# Edits to a minibinder against a carboxymuconolactone decarboxylase-like protein

The target is a carboxymuconolactone decarboxylase-like domain-containing protein from Actinomycetes, or possibly one domain of it: MTEDSFAHLRERGMRRMLEVTCADETTPAPPIEPRSVEDHAVTVVFGDLWCGEALSDRDRRLITLGVLGALGAERELPWHIKGALESGDLTPEQLREVTLQIAHYAGVPRGASMSAIIRETTGATSPDEKGGQR

The starting design is a 76-residue minibinder: ITQQDMEDFLLDFTDGNVASLRRFYRATGDAAMVRAIARALVAIIRSDSAEVNFNPEKLEPILTDFERRVEEVLAQ

In silico complex, binder last:
Amino acid sequence: MTEDSFAHLRERGMRRMLEVTCADETTPAPPIEPRSVEDHAVTVVFGDLWCGEALSDRDRRLITLGVLGALGAERELPWHIKGALESGDLTPEQLREVTLQIAHYAGVPRGASMSAIIRETTGATSPDEKGGQR
Amino acid sequence: ITQQDMEDFLLDFTDGNVASLRRFYRATGDAAMVRAIARALVAIIRSDSAEVNFNPEKLEPILTDFERRVEEVLAQ
């Protein structure tokens, strides 16, 4: 792949990443180092995989959330949770069911971790509620 | 994952399972199967909780309440 082809994938990947994660285009992002892990994610994952036609965006979100949730990928989950909700592809109730699915297949702690991350990402159950009466 | 996060999720998880067992019982009338499923869920929750060192003093009341609620389903 030539440098021009790589630049094209990077540009497409950046646009696709912002769409998938529903990121605010006006917020400055730090530069991505060439040939870094982040650069490959932008070019390959978002610039190629997420541009595929065999699966819908909603189907890709469910697979991605299931894999990241089962792995306990705490750094990646907030971006995909935000994207799923803000795009309208998934509802909060559907995300809760994803955590139950993960708990039955990958273990209760993985479901619990994802549930906590959803709460922190959305503010649906704020830190004040975690300190509330139980 | 904090102890509080685990506790909060276990309350939600067991609520969901009681609701599922209620629907199953209303559809089948099979009390023995409901009890068998509930026992299996308790065993899974204990094993998973132990893996992350969840506090047994917090776990046991949740499981006791779950088992009580399953018996309430069967009494209807």

The site is a mostly helical patch. Target Leu100, Ala103, Val108, Pro109, Gly111 and Ala112 form a largely nonpolar surface, with His104, Arg96, Arg119 and Glu120 among their polar neighbours. The starting binder meets it mainly through helices 1 and 2. All structures and binding outcomes here are computed predictions, and none has been measured.

Each variant is built on the current lead, meaning the best design so far, and compared with it. Edits always refer to binder residues.

## Ala43Glu and Thr64Ser

Neither Ala43 in helix 2 nor Thr64 in helix 3 has a steady target contact. Predicted binding is essentially unchanged, so the starting design stays. The new residues also make no lasting contact, which probably explains why the added charge is tolerated.

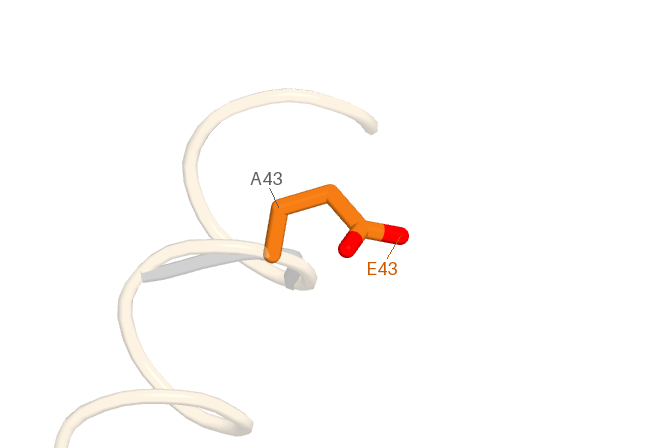
Ala43Glu is shown with the old side chain gray and the new one orange; target residues, blue in close-ups, are too distant to appear here. Dashes in these pictures mark polar contacts in a single prediction; the text counts only contacts that most of the models share.

## Asp5Met and Phe9Val

In helix 1, Asp5 rests against target Ala116, while Phe9 nestles among target Thr99, Leu100, Ala103, Val108, Gly111, Ala112 and Ser115. The predicted effect is strongly negative, and the variant cannot be placed with confidence. Valine is probably too short to fill the ring's space, though Asp5Met may share the blame.

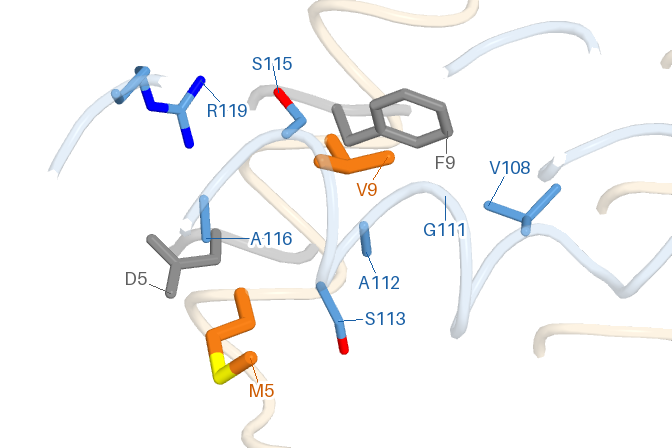
Phe9Val and Asp5Met appear with target Val108, Ala112, Ser115 and Ala116.

## Asp5Thr and Asn17Gln

This variant changes Asp5, beside target Ala116, and Asn17, which only grazes target His104. Predicted binding is reduced, with no reliable pose to inspect. A branched threonine may suit the helix poorly, but the two edits cannot be separated.

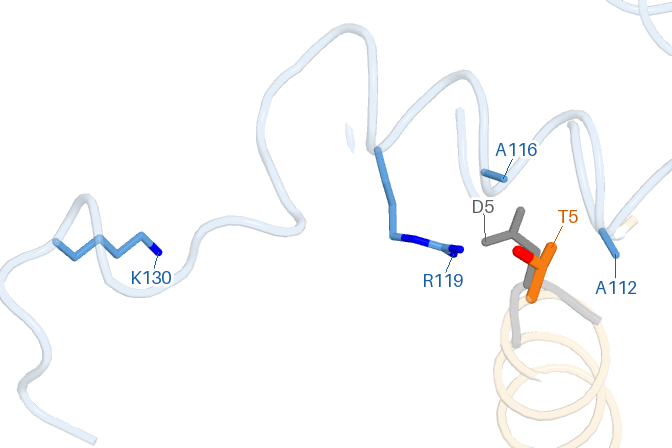
Asp5Thr is shown near target Ala112, Ala116 and Arg119.

## Gln4Asp and Asp48Tyr

Gln4 has no steady partner. Asp48, in helix 2, hydrogen-bonds to the backbone of target Val108 and lies against that residue and Pro109. Predicted binding is greatly reduced, and no convincing complex emerges. A bulky tyrosine plausibly disrupts this close polar contact, although Gln4Asp could contribute.

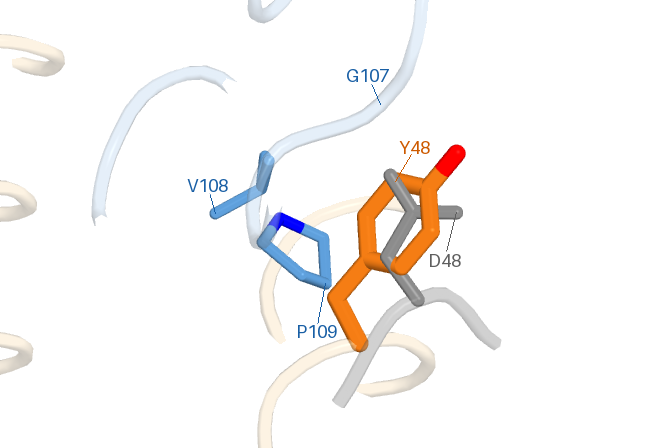
Asp48Tyr appears beside target Gly107, Val108 and Pro109.

## Met6Tyr and Gly16Ser

In helix 1, Met6 touches target Val108, and Gly16 has no consistent contact. Predicted binding is improved, and both edits enter the current lead. Tyr6 covers target Val108 and Pro109, while Ser16 reaches target Leu100. Either contact could help, and replacing glycine may also steady the helix.

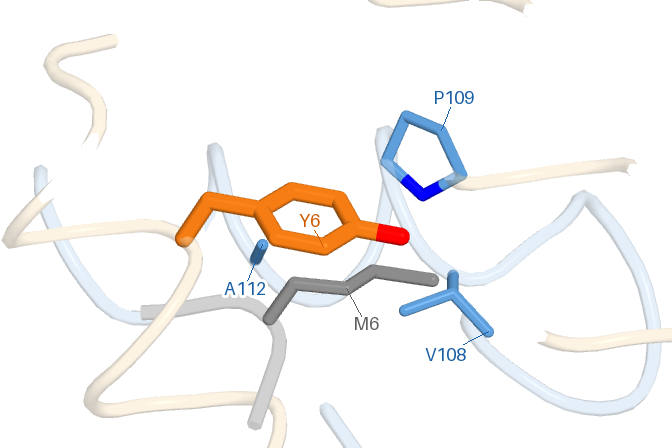
Met6Tyr is shown with target Val108, Pro109 and Ala112.

## Tyr6Phe

This edit removes the hydroxyl from the ring lying on target Val108 and Pro109. The predicted effect is neutral, so Tyr6 stays. Phenylalanine keeps both contacts, suggesting that the hydroxyl adds little on this nonpolar surface.

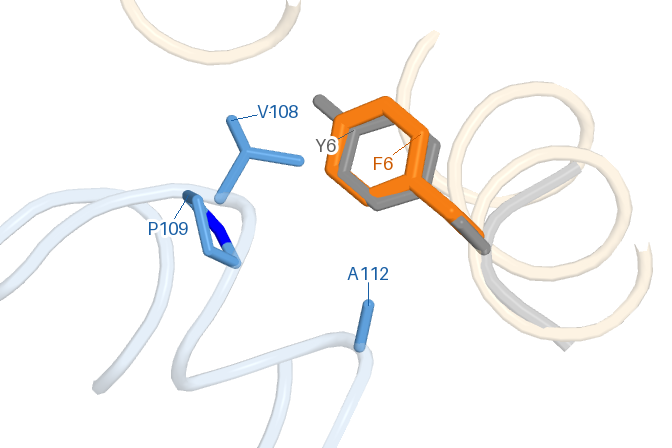
Tyr6Phe appears with target Val108, Pro109 and Ala112.

## Leu11Asp

Leu11 sits in helix 1 without engaging the target. Predicted binding is about the same, and the edit is dropped. Asp11 finds no partner either. Elsewhere, binder Ile1 gains a contact with target Ser113, and binder Asp8 loses a salt bridge to target Arg119, changes that may be minor or cancel out.

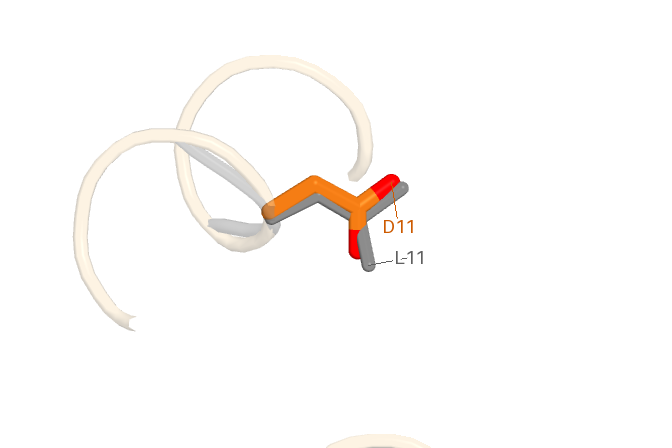
Leu11Asp is shown with the old binder overlaid on the new pose and no target residue in range.

## Asp5Tyr and Tyr6Leu

In the current lead, Asp5 touches target Ala116 and forms a salt bridge with Arg119, close to the like-charged Glu120. Binder Tyr6 covers target Val108 and Pro109. The predicted effect is negative, and the pose is uncertain. Losing the salt bridge is one possible cause, and a poorer fit of branched leucine is another.

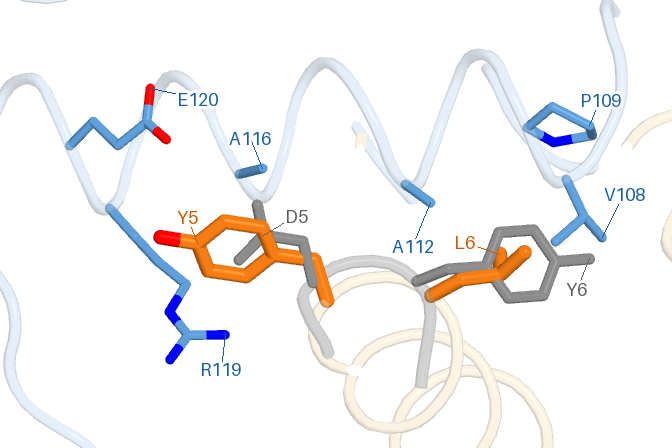
Asp5Tyr and Tyr6Leu appear with target Val108, Pro109, Ala116, Arg119 and Glu120.

## Asp15His and Asp48Glu

Asp15 has no steady contact, while Asp48 bonds to the target Val108 backbone and touches Pro109. Predicted binding is largely unchanged, and neither edit is kept. Glu48 preserves the hydrogen bond and lies against target Gly107 and Pro109, so a longer acid seems to serve equally well. His15 stays unengaged, and binder Ser16 loses touch with target Leu100.

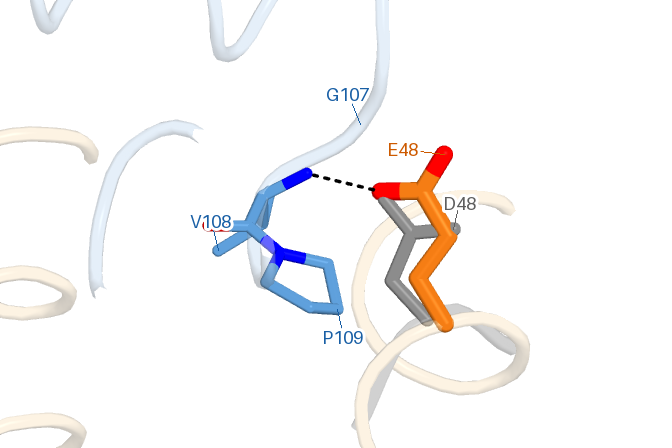
Asp48Glu is shown beside target Gly107, Val108 and Pro109.

## Leu41Phe

Leu41, in helix 2, just brushes target His104. The predicted effect is negligible, and leucine stays. Phe41 makes fuller contact with the histidine, but the salt bridge from binder Asp8 to target Arg119 disappears, possibly offsetting any gain.

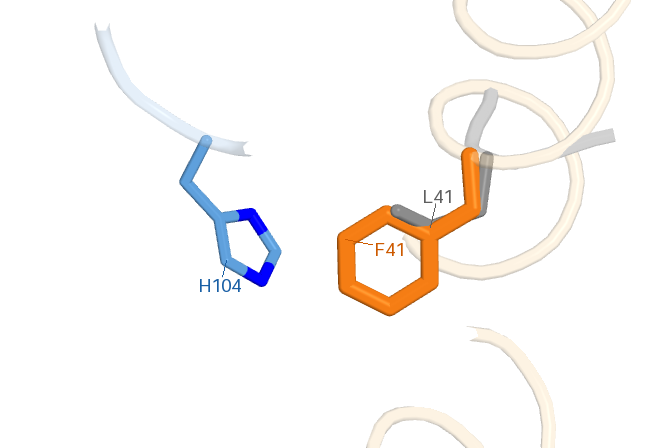
Leu41Phe appears next to target His104.

## Asp8Tyr and Phe9Tyr

Asp8 pairs with target Arg119 near the like-charged Asp128, and binder Phe9 fills the patch around target Ala103 and Gly111. Predicted binding holds level, so the current lead stands.

Tyr8 lies against target Arg119. Tyr9 keeps most of the ring's packing and adds hydrogen bonds to target Thr99 and the backbones of Thr99 and Leu100. Those bonds may only repay the cost of taking a hydroxyl out of water, or the two edits may offset each other.

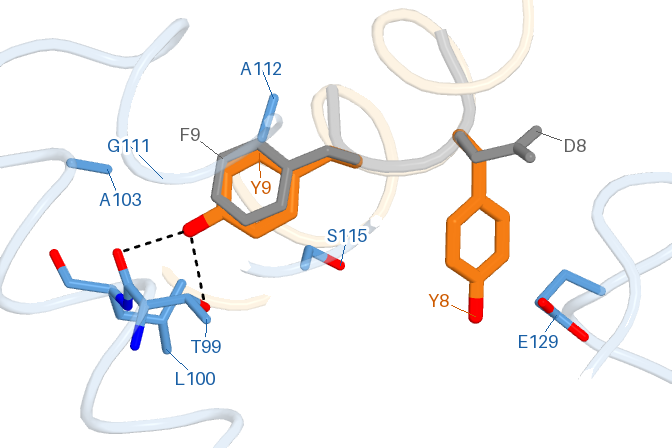
Phe9Tyr and Asp8Tyr are shown with target Thr99, Leu100, Ala103 and Ser115.

## Leu11Gln and Phe13Gln

Leu11 has no steady partner, whereas Phe13, in the same helix, contacts target Ala103, His104 and Val108. This pair reduces predicted binding. Gln13 gives up those contacts for one with target Leu100, and Gln11 makes none. Since position 11 tolerates aspartate, the lost ring is the likelier cause.

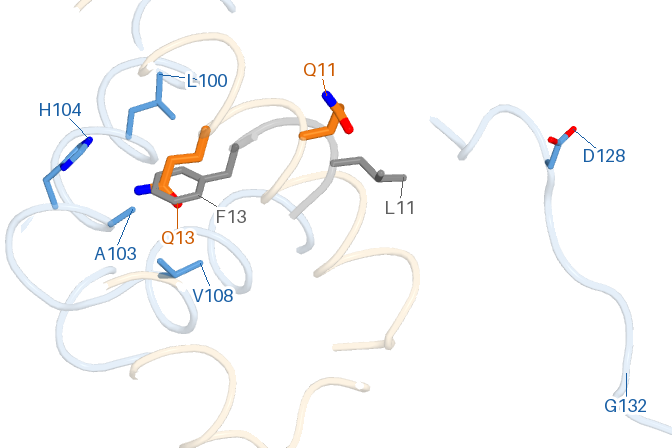
Phe13Gln and Leu11Gln appear with target Leu100, Ala103, His104 and Val108.

## Phe9Asp

Here the only change is to the ring that spans the site from target Thr99 to Ser115. Predicted binding is sharply reduced, leaving no trustworthy pose. The loss belongs to position 9 alone: aspartate probably leaves the space underfilled and brings charge into largely nonpolar surroundings.

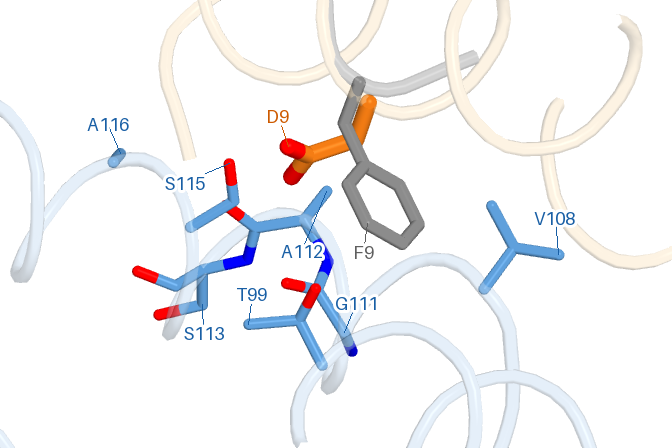
Phe9Asp is overlaid on the earlier design's pose, with target Thr99, Val108, Ala112 and Ser115.

## Tyr6Met

Tyr6, on target Val108 and Pro109, returns to methionine while Ser16 remains. Predicted binding is effectively unchanged, and the current lead keeps tyrosine. Met6 now reaches both target residues, and binder Leu10 gains contact with target Val108. This hints that Gly16Ser matters to the earlier gain, perhaps through helix stability, since its Leu100 contact appears dispensable.

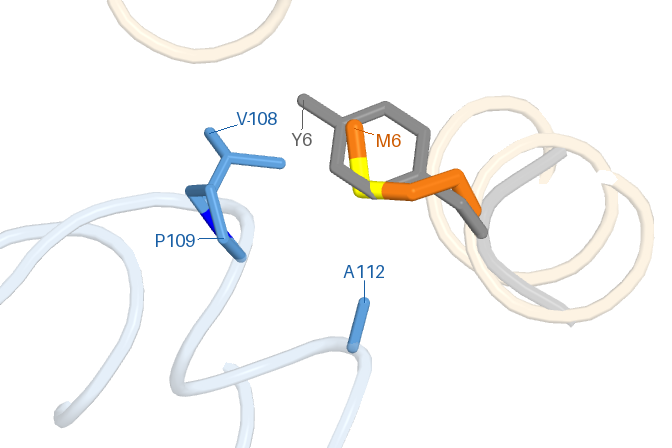
Tyr6Met is shown with the old binder overlaid on the new pose, near target Val108, Pro109 and Ala112.

## Ile44Lys

Ile44, in helix 2, has no steady target contact. The predicted effect is positive, and Lys44 joins the current lead. It lies along target His104 and hydrogen-bonds to the backbone of Ala103. Lysine's length probably lets its amino group reach a carbonyl, an interaction isoleucine cannot offer.

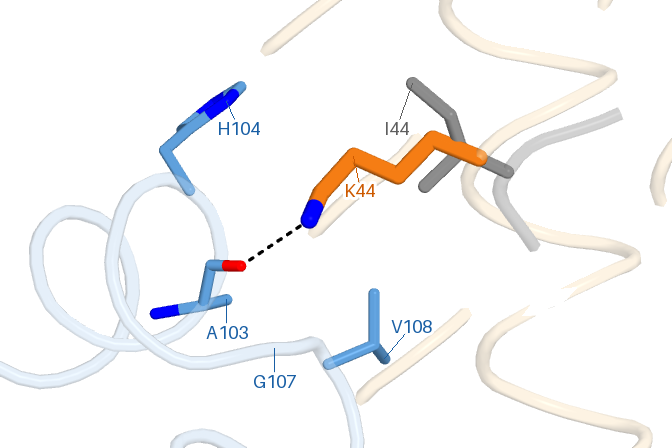
Ile44Lys appears with target Ala103, His104, Gly107 and Val108.

## Ile1Met and Pro61Lys

Ile1, in the terminal loop, now touches target Ala112, while Pro61 in helix 3 has no steady contact. Predicted binding is improved, and both edits are carried forward. Met1 spans target Ala112 and Ser113, and Lys61 remains outside the interface. The wider packing may help, as may removing a proline from a helix, but neither is tested alone.

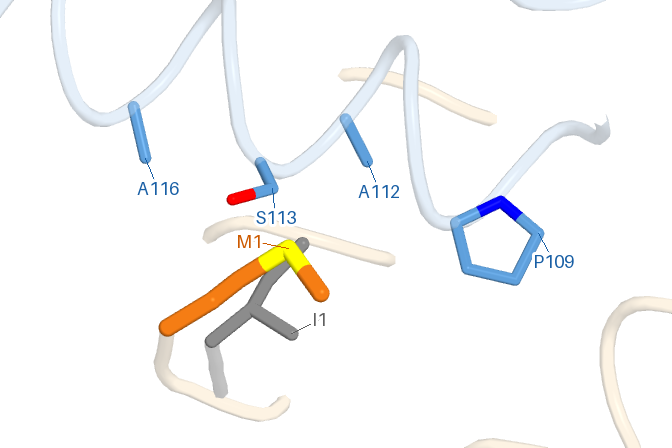
Ile1Met is shown with target Pro109, Ala112, Ser113 and Ala116.

## Phe13Ala and Asp15Thr

Phe13 rests on target Ala103, His104 and Val108, and binder Asp15 has no regular partner. The predicted effect is strongly negative. Ala13 merely skims target Leu100, and Thr15 stays unengaged. As with glutamine at position 13, lost ring packing is the likely cause, though both variants carry a second edit.

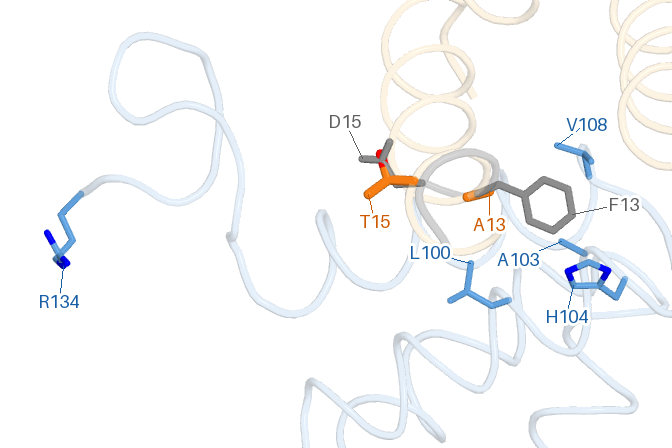
Phe13Ala and Asp15Thr appear with target Leu100, Ala103, His104 and Val108.

## Lys44Ile

This edit restores isoleucine where Lys44 meets target His104 and the Ala103 backbone. Predicted binding is reduced, so lysine stays. Ile44 makes neither contact, and binder Asp48 also loses touch with target Gly107. The reversal supports the idea that lysine's reach and hydrogen bond matter.

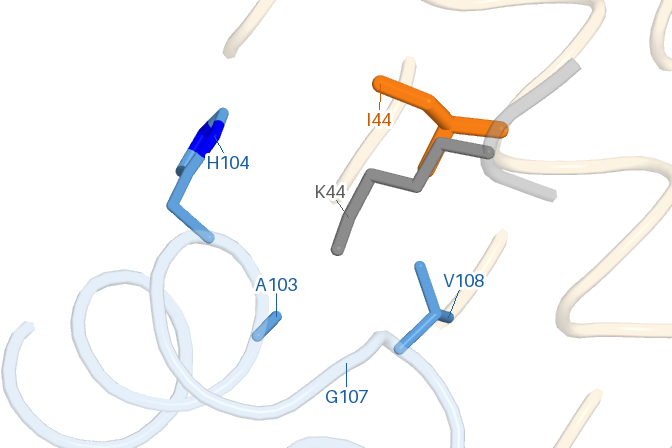
Lys44Ile is shown with target Ala103, His104, Gly107 and Val108.

## The resulting design and what the predictions favor

The best design overall carries Ile1Met, Met6Tyr, Gly16Ser, Ile44Lys and Pro61Lys: MTQQDYEDFLLDFTDSNVASLRRFYRATGDAAMVRAIARALVAKIRSDSAEVNFNPEKLEKILTDFERRVEEVLAQ

Its predicted binding is greatly improved over the start, although confidence in the modelled interface is only moderate.

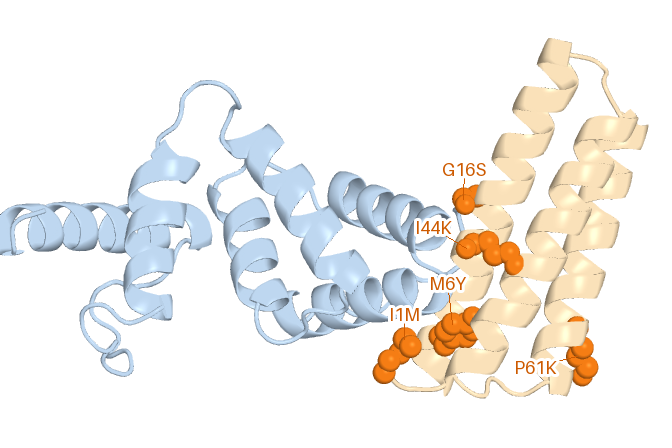
The whole complex shows the target in pale blue, the binder in pale orange and side chains that differ from the start as orange spheres.

The predictions favor aromatic rings at binder positions 9 and 13, covering the surface around target Ala103 and Val108. Phenylalanine suits both, and tyrosine appears acceptable at 9. Position 6 takes tyrosine, phenylalanine or methionine against target Val108 and Pro109.

Beside this core, they favor side chains that hydrogen-bond to the target backbone: lysine at 44 for Ala103, and aspartate or glutamate at 48 for Val108. The best model also has salt bridges from binder Asp5 and Asp12 to target Arg119 and Arg96 respectively, a hydrogen bond from binder Asn17 to target His104, and binder Val52 against target Pro109, though none is tested alone. Met1, Ser16 and Lys61 are worth keeping, with the caveat that each arrives alongside another edit.

The predictions argue against small or charged residues at 9 and small or polar ones at 13. Less certainly, they disfavor a bulky ring at 48 and removal of the acid at 5.